Designing a minibinder against Immunity protein 53

A tryptophan on a loop is the most distinctive residue of this site on Immunity protein 53, from Paenibacillus. The site also takes in a helix and strands bearing methionine and isoleucines. The structures and binding effects that follow are all computed, and only experiment could confirm them.

The target sequence: MGTDIHCFVEQKMYRYAGLDDTGIWISIDKWTKSSWAILYSERNEEAPWVVEREDMIFKDRNYNLFAILANIRNSDQMPFISEPRGLPDDVSPEIRLQMKYGDYHSTTWFTAKELLEYNWDQVFEFEDETMDGKVFIDTVNYMECSRAFLDVVKRLVARENPSNMRLIITFDS

The starting binder, 67 residues long: RRFSPEEQARIRAMSPDELVAELSEEDAQALLDQVNDAEDPLSPEMLHLRYIARWLLIHYAEQRAAQ

The two are predicted to dock like this:
């Protein structure tokens, strides 16, 4: 049974494109009407809108990345960015509703700025054993396990202030 | 119902209390349908309208559940 990451993206948008600093976080994911919700709408057991798997910004299963992001199954105690922060109070309505009906755990968030400023040049060393008991030193290279994820983050902010882009990250299973 | 560009601009300027007072659940659904017919990728203005429409739909669904 594996753990999968689910990433949603929000952009902070200011009300009139002026200097108003009370902006709102708006989901920029592609939300489609859920066929499951249509069939079972009378039960209210499913979110009415979903992001289909092919529209997700990032979905690679990479347990070292999950450990570094949010201490997910981090038995080797690798340095990590933070414990799960929960769902922010100002999250967009689509994501809030998705979290209400989804079977997720360890929900967190980061601005793109935080993710890009983290020290991904770290190498974590740990002892491991061969089957015949020989001890050797193995490593986790943070950039190698995070490159695909960070490329997504960089694309999201190519024309945006990284403080105005936020990822909502959660896990199933 | 179809919302003119002028109505869309007014809706984007409304507070939450004004939105609830002026737009019914049927209006919110019509607004969402109109946004969904717009060309991809959505402009920032259309993303804002999508947010408003979905916020209203959730608001009204929660009102029904609280009865």
């Amino acid at each position: 049974m594996g753990t999968d990451i689910h990433c949603f993206v929000e952009q902070k948008m200011y009300r009139y494109a002026g200097l108003d600093d009370t902006g709102i976080w708006i989901s920029i994911d592609k939300w489609t009407k859920s066929s499951w919700a249509i069939l079972y709408s009378e039960r209210n057991e499913e979110a009415p809108w979903v992001v289909e798997r092919e529209d997700m910004i990032f979905k690679d299963r990479n347990y070292n990345l999950f450990a570094i992001l949010a201490n997910i199954r981090n038995s080797d105690q690798m340095p990590f960015i933070s414990e799960p922060r929960g769902l922010p109070d100002d999250v967009s309505p689509e994501i809030r509703l998705q979290m209400k009906y989804g079977d997720y755990h360890s929900t967190t968030w980061f601005t793109a700025k935080e993710l890009l400023e983290y020290n991904w040049d770290q190498v974590f060393e740990f002892e491991d054993e061969t089957m015949d008991g020989k001890v050797f030193i193995d490593t986790v290279n943070y950039m190698e396990c995070s490159r695909a994820f960070l490329d997504v983050v960089k694309r999201l902010v190519a024309r945006e202030n990284p403080s105005n882009m936020r990822l909502i990250i959660t896990f199933d299973s | 119902r179809r919302f003119s560009p002028e109505e869309q601009a007014r809706i984007r300027a409304m507070s939450p209390d004004e939105l609830v007072a002026e737009l019914s659940e049927e209006d919110a659904q019509a607004l969402l349908d109109q946004v969904n017919d717009a060309e991809d990728p959505l402009s920032p203005e259309m993303l804002h309208l999508r947010y408003i429409a979905r916020w209203l739909l959730i608001h009204y669904a929660e009102q029904r559940a609280a009865q």

The binder's fourth helix lies against that tryptophan, Trp49, and the target's Ile24, Ile26, Pro93 and Leu97. Every substitution is made in the binder and compared with the working design, the best one so far.

True or false: changing alanine 13 to proline makes the binder hold the target less tightly. Prediction: false, it binds more tightly. In this binder loop, alanine makes backbone hydrogen bonds with the target's Arg15 and Tyr16, whereas proline only grazes them. The contacts do not explain the gain, though proline may stiffen the loop. This becomes the working design.

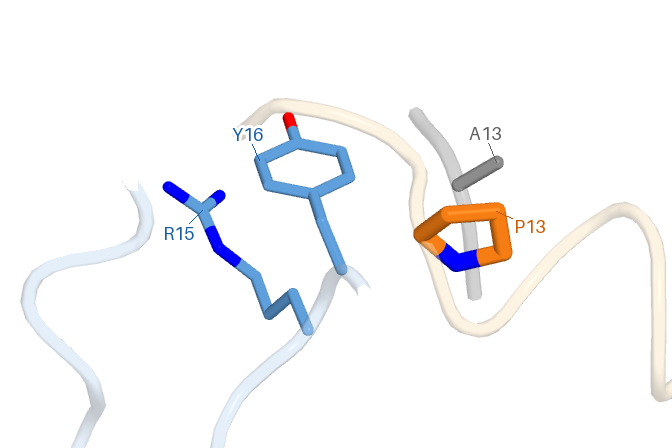
Alanine 13 to proline beside the target's Arg15 and Tyr16, with the old side chain gray, the new one orange and target residues blue. The close-ups each come from a single predicted structure, whose polar contacts are dashed; the discussion ignores those that don't recur across predictions.

Does glutamate 62 to tyrosine, in the fourth helix, leave binding better or worse? Prediction: worse. Glutamate only brushes the target's Arg96, and with tyrosine the binder has no reliable placement. An acid may suit this positively charged neighborhood better than a ring. We keep glutamate.

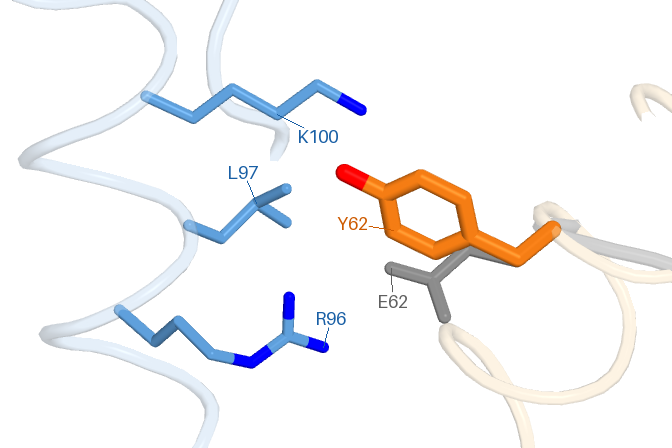
Glutamate 62 to tyrosine, overlaid on the earlier pose, with the target's Arg96, Leu97 and Lys100.

Would leucine 42 to glutamine, histidine 48 to tyrosine and alanine 61 to phenylalanine together impair recognition? Prediction: no, recognition improves greatly. Loop position 42 makes no lasting contact either way. In the fourth helix, histidine lies against the target's Arg15, Ile24 and Ile26; tyrosine meets Tyr16, Ala17 and Ile24 and hydrogen bonds to the Tyr16 backbone. Phenylalanine reaches the target's Pro48, Trp49, Leu97 and Tyr101, where alanine had no steady partner. Covering that hydrophobic patch plausibly helps, but the binder also shifts, and no single substitution can take the credit. All three carry forward.

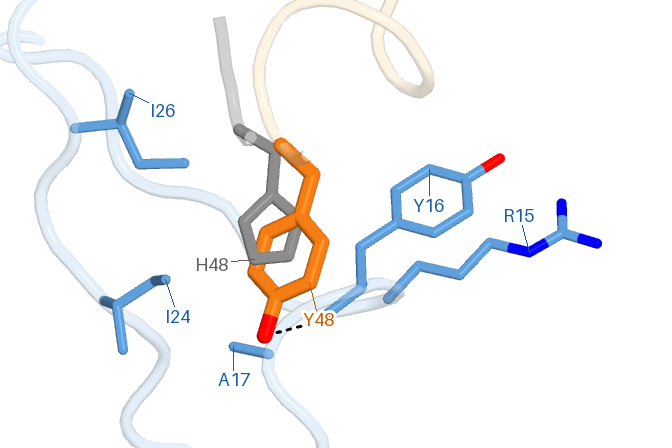
Histidine 48 to tyrosine among the target's Arg15, Tyr16, Ala17, Ile24 and Ile26.

Is proline 44 to phenylalanine, early in the fourth helix, affinity-enhancing, affinity-reducing or neutral? Prediction: affinity-reducing. Proline rests on the target's Tyr16, while phenylalanine turns to Met13 and Tyr14. The binder's Arg12 and Glu45 also leave Tyr16, so the larger ring may unsettle the fit around that loop. Proline stays.

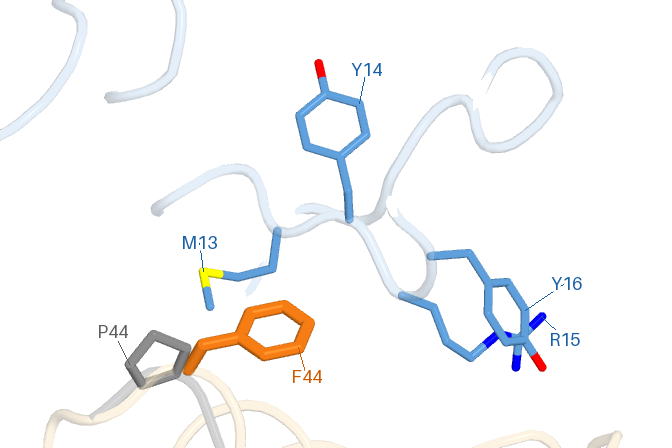
Proline 44 to phenylalanine near the target's Met13, Tyr14, Arg15 and Tyr16.

True or false: tyrosine 51 to leucine loosens the binder's hold. Prediction: true, and by a wide margin. Both side chains reach from the fourth helix to the target's Ile24, Ile26 and Pro93, so those partners alone do not explain it. A broad ring may cover them more fully. Elsewhere, the binder's Arg12 leaves the target's Tyr16, and its Glu62 loses a salt bridge to Arg96. We keep tyrosine.

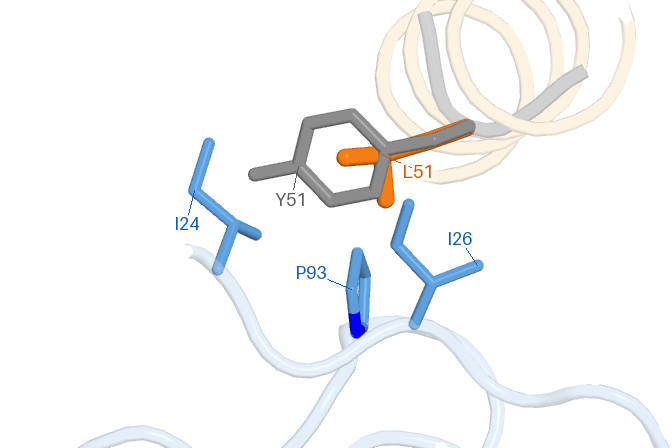
Tyrosine 51 to leucine against the target's Ile24, Ile26 and Pro93.

Is binding better or worse with leucine 47 to alanine, tyrosine 48 to valine and arginine 54 to isoleucine, all in the fourth helix? Prediction: much worse. Alanine keeps leucine's contact with the target's Met13 and adds Ile26. Valine touches only Arg15, giving up tyrosine's hold on Tyr16, Ala17 and Ile24. Isoleucine still touches the target's Glu94 but loses arginine's salt bridge to it and the contact with Trp31. The binder shifts, perhaps because three smaller side chains fill the interface poorly, but we cannot apportion the loss. None is kept.

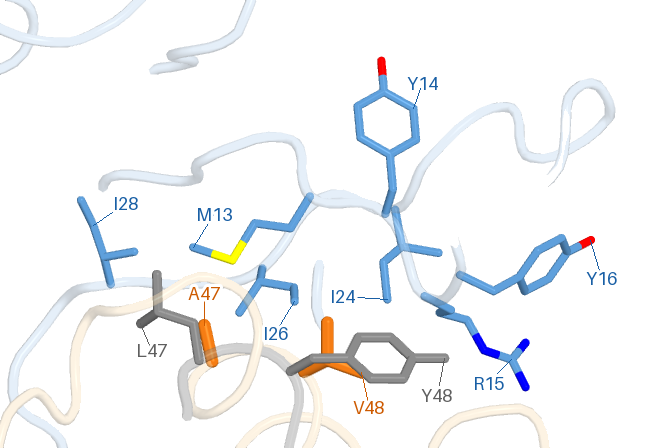
Tyrosine 48 to valine and leucine 47 to alanine, with target residues including Met13, Arg15, Tyr16 and Ile26.

Would glutamate 62 to isoleucine impair recognition? Prediction: yes, severely. In the working design this glutamate forms salt bridges with the target's Arg96 and Lys100 and leans on Leu97. With isoleucine, no dependable binding arrangement emerges. Like tyrosine, it removes the negative charge, which suggests that charge matters here. Glutamate remains.

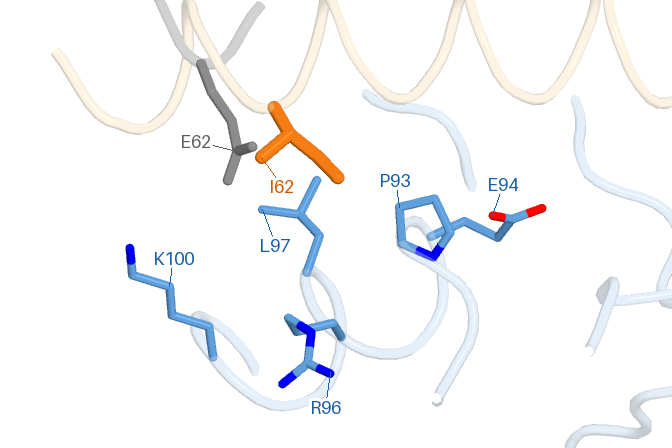
Glutamate 62 to isoleucine near the target's Arg96, Leu97 and Lys100.

How should we class phenylalanine 61 to proline: affinity-enhancing, affinity-reducing or neutral? Prediction: strongly affinity-reducing. The ring sits among the target's Pro48, Trp49, Leu97 and Tyr101, and the proline variant cannot be placed with confidence. Proline offers less hydrophobic surface and tends to break helices, and either could be responsible. Phenylalanine stays.

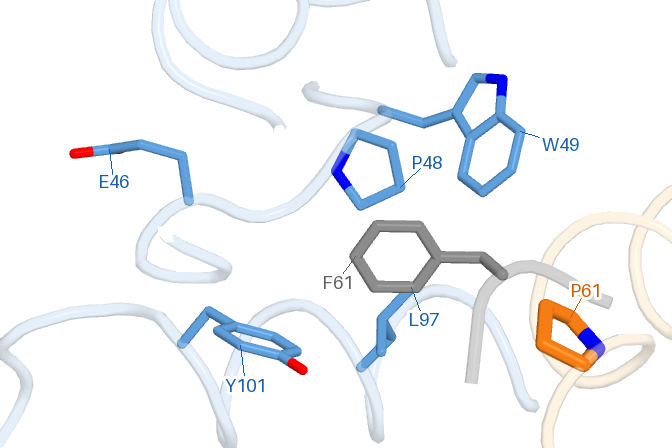
Phenylalanine 61 to proline, overlaid on the earlier pose, near the target's Pro48, Trp49, Leu97 and Tyr101.

True or false: arginine 54 to leucine weakens binding. Prediction: false, binding strengthens. Leucine gives up the salt bridge to the target's Glu94 but still touches Glu94 and Trp31, and adds Trp49. The binder shifts, bringing its Gln29 to the target's Lys33 and Trp49, and its Asn36 to Lys30. A hydrophobic side chain between two tryptophans seems worth more than the charge pair. Isoleucine here, tried only alongside other substitutions, reached neither tryptophan. Leucine joins the working design.

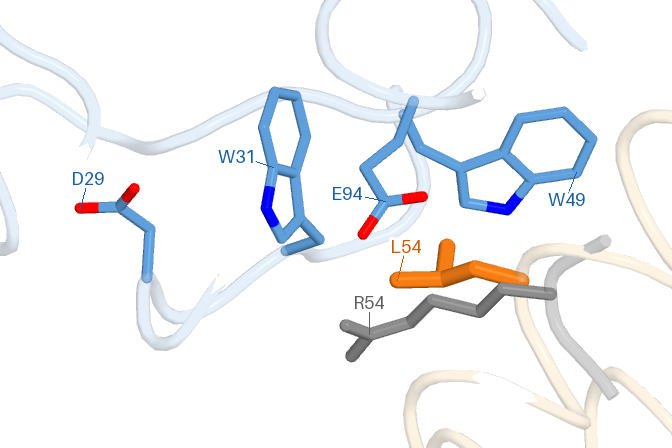
Arginine 54 to leucine among the target's Asp29, Trp31, Trp49 and Glu94.

With asparagine 36 to glutamine, in the third helix, does the binder grip the target better or worse? Prediction: far worse. Both amides hydrogen bond to the backbone of the target's Trp31, but only asparagine lies against Lys30. The binder's Gln29 also loses the target's Lys33 and Trp49, and its Gln42 loses a bond to the Ile28 backbone. One extra methylene may push this region out of register. We keep asparagine.

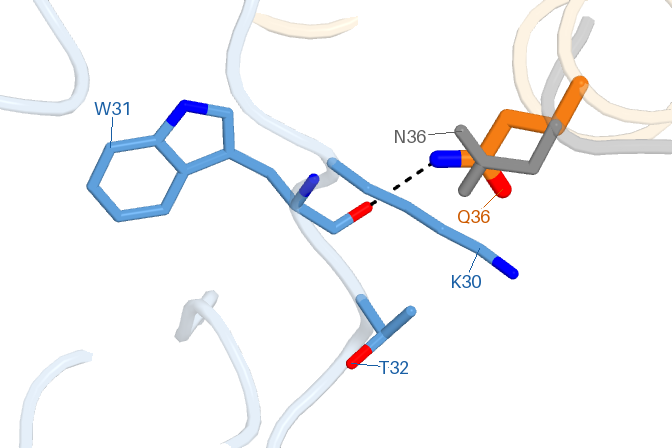
Asparagine 36 to glutamine beside the target's Lys30, Trp31 and Thr32.

Would tyrosine 48 to serine impair recognition? Prediction: no, recognition stays about level. Tyrosine at this stage hydrogen bonds to the target's Arg15 and touches Ile26, while serine touches Tyr16. The ring appears dispensable in this pose, but without a gain the working design is unchanged.

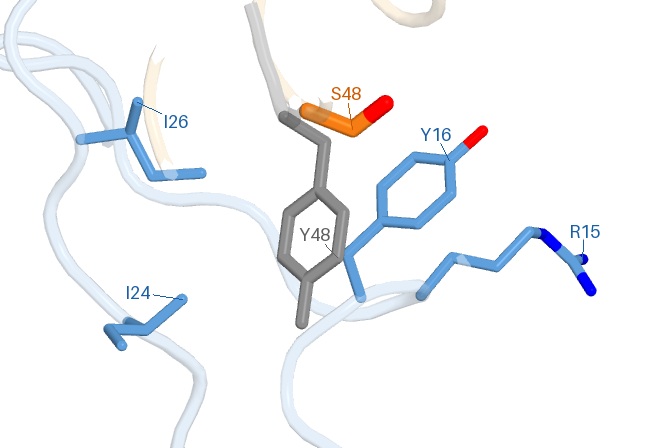
Tyrosine 48 to serine near the target's Arg15, Tyr16, Ile24 and Ile26.

Taken together, are arginine 50 to aspartate, tyrosine 51 to histidine and phenylalanine 61 to leucine affinity-enhancing, affinity-reducing or neutral? Prediction: sharply affinity-reducing. Arginine hydrogen bonds to the target's backbone at Ile28 and Asp29, tyrosine covers Ile24 and Ile26, and phenylalanine covers Pro48, Trp49 and Leu97. The variant finds no trustworthy pose. Aspartate cannot donate those bonds, and the other two side chains shrink, so any of the three could contribute. All are set aside.

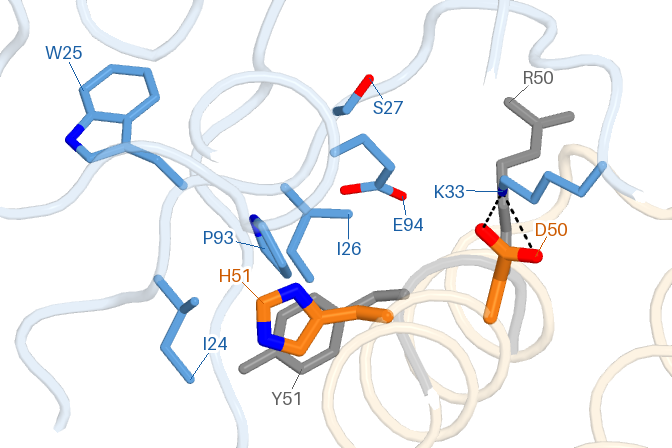
Tyrosine 51 to histidine and arginine 50 to aspartate, with target residues including Ile24, Ile26, Ser27 and Glu94.

True or false: tyrosine 48 to glutamate makes binding less tight. Prediction: false, it is roughly equal. Tyrosine's contacts with the target's Arg15 and Ile26 disappear, and glutamate finds no lasting partner. As with serine, this suggests that the position contributes little here. Tyrosine stays.

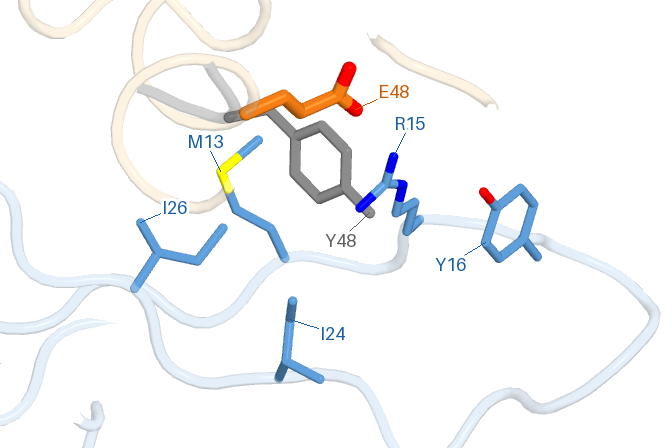
Tyrosine 48 to glutamate near the target's Met13, Arg15, Tyr16 and Ile26.

Is binding better or worse after glutamine 29 to methionine, in the third helix? Prediction: worse. Methionine still lies against the target's Lys33 but loses glutamine's hydrogen bond to Trp49, and the binder's Leu54 also leaves that tryptophan. The amide may help hold the two chains together at this spot. We keep glutamine.

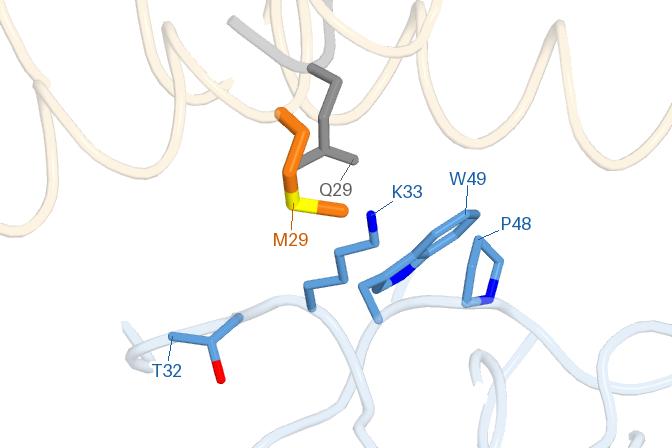
Glutamine 29 to methionine beside the target's Lys33, Pro48 and Trp49.

Would glutamine 29 to asparagine, glutamate 45 to aspartate and leucine 57 to phenylalanine together impair recognition? Prediction: yes, greatly. The shorter asparagine holds neither the target's Lys33 nor Trp49, and position 45 has no steady contact with either acid. In the fourth helix, leucine rests on the target's Trp49, while phenylalanine meets Pro48 instead. The binder shifts, and its Asn36 loses the target's Lys30 and Trp31. Disturbance around Trp49 is a plausible cause, though the substitutions cannot be separated. None carries forward.

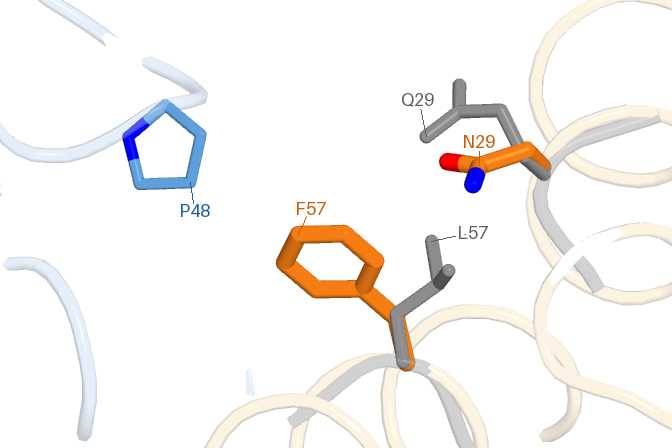
Leucine 57 to phenylalanine and glutamine 29 to asparagine, the old binder overlaid on the new pose, with the target's Pro48.

Is arginine 50 to lysine affinity-enhancing, affinity-reducing or neutral? Prediction: affinity-enhancing. Lysine keeps arginine's hydrogen bonds to the target's backbone at Ile28 and Asp29 and adds Ser27. Its compact charged tip may nest better among backbone carbonyls. Lysine is adopted.

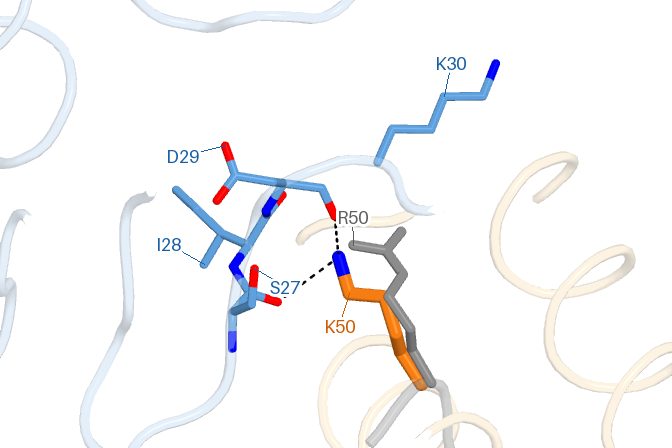
Arginine 50 to lysine beside the target's Ser27, Ile28, Asp29 and Lys30.

This design is the best overall, with a confidently modelled interface and far better predicted binding than the start. It carries Pro13, Gln42, Tyr48, Lys50, Leu54 and Phe61.

Its sequence: RRFSPEEQARIRPMSPDELVAELSEEDAQALLDQVNDAEDPQSPEMLYLKYIALWLLIHYFEQRAAQ

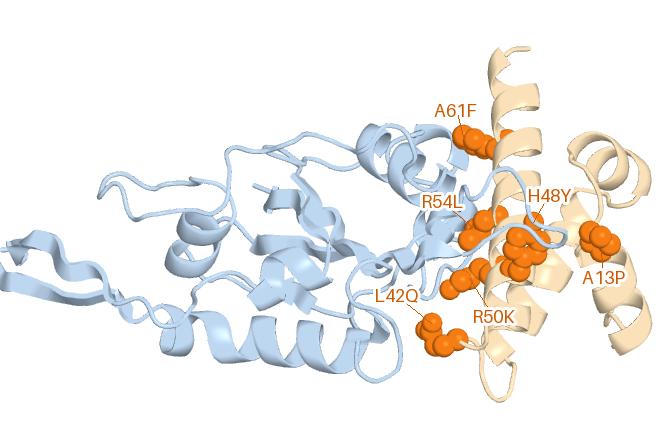
The whole final complex, target pale blue and binder pale orange, with side chains that differ from the start as orange spheres.

What, then, does this target want? The predictions favor a hydrophobic face on the binder's fourth helix. Leu54, Leu57, Ile58 and Phe61 cover the patch formed by the target's Trp31, Pro48, Trp49, Pro93 and Leu97, while Leu47 and the ring of Tyr51 cover its strand residues and nearby Ile28.

Around that face they favor polar groups of the right length: lysine at binder position 50 for the target's backbone from Ser27 to Asp29, glutamine at 29 for Trp49, asparagine at 36 for Lys30 and Trp31, and glutamate at 62 near Arg96 and Lys100. Proline suits binder positions 13 and 44, and position 48 tolerates serine or glutamate. They advise against leucine at 51, proline at 61, phenylalanine at 44, a longer amide at 36, and hydrophobic replacements at 29 or 62.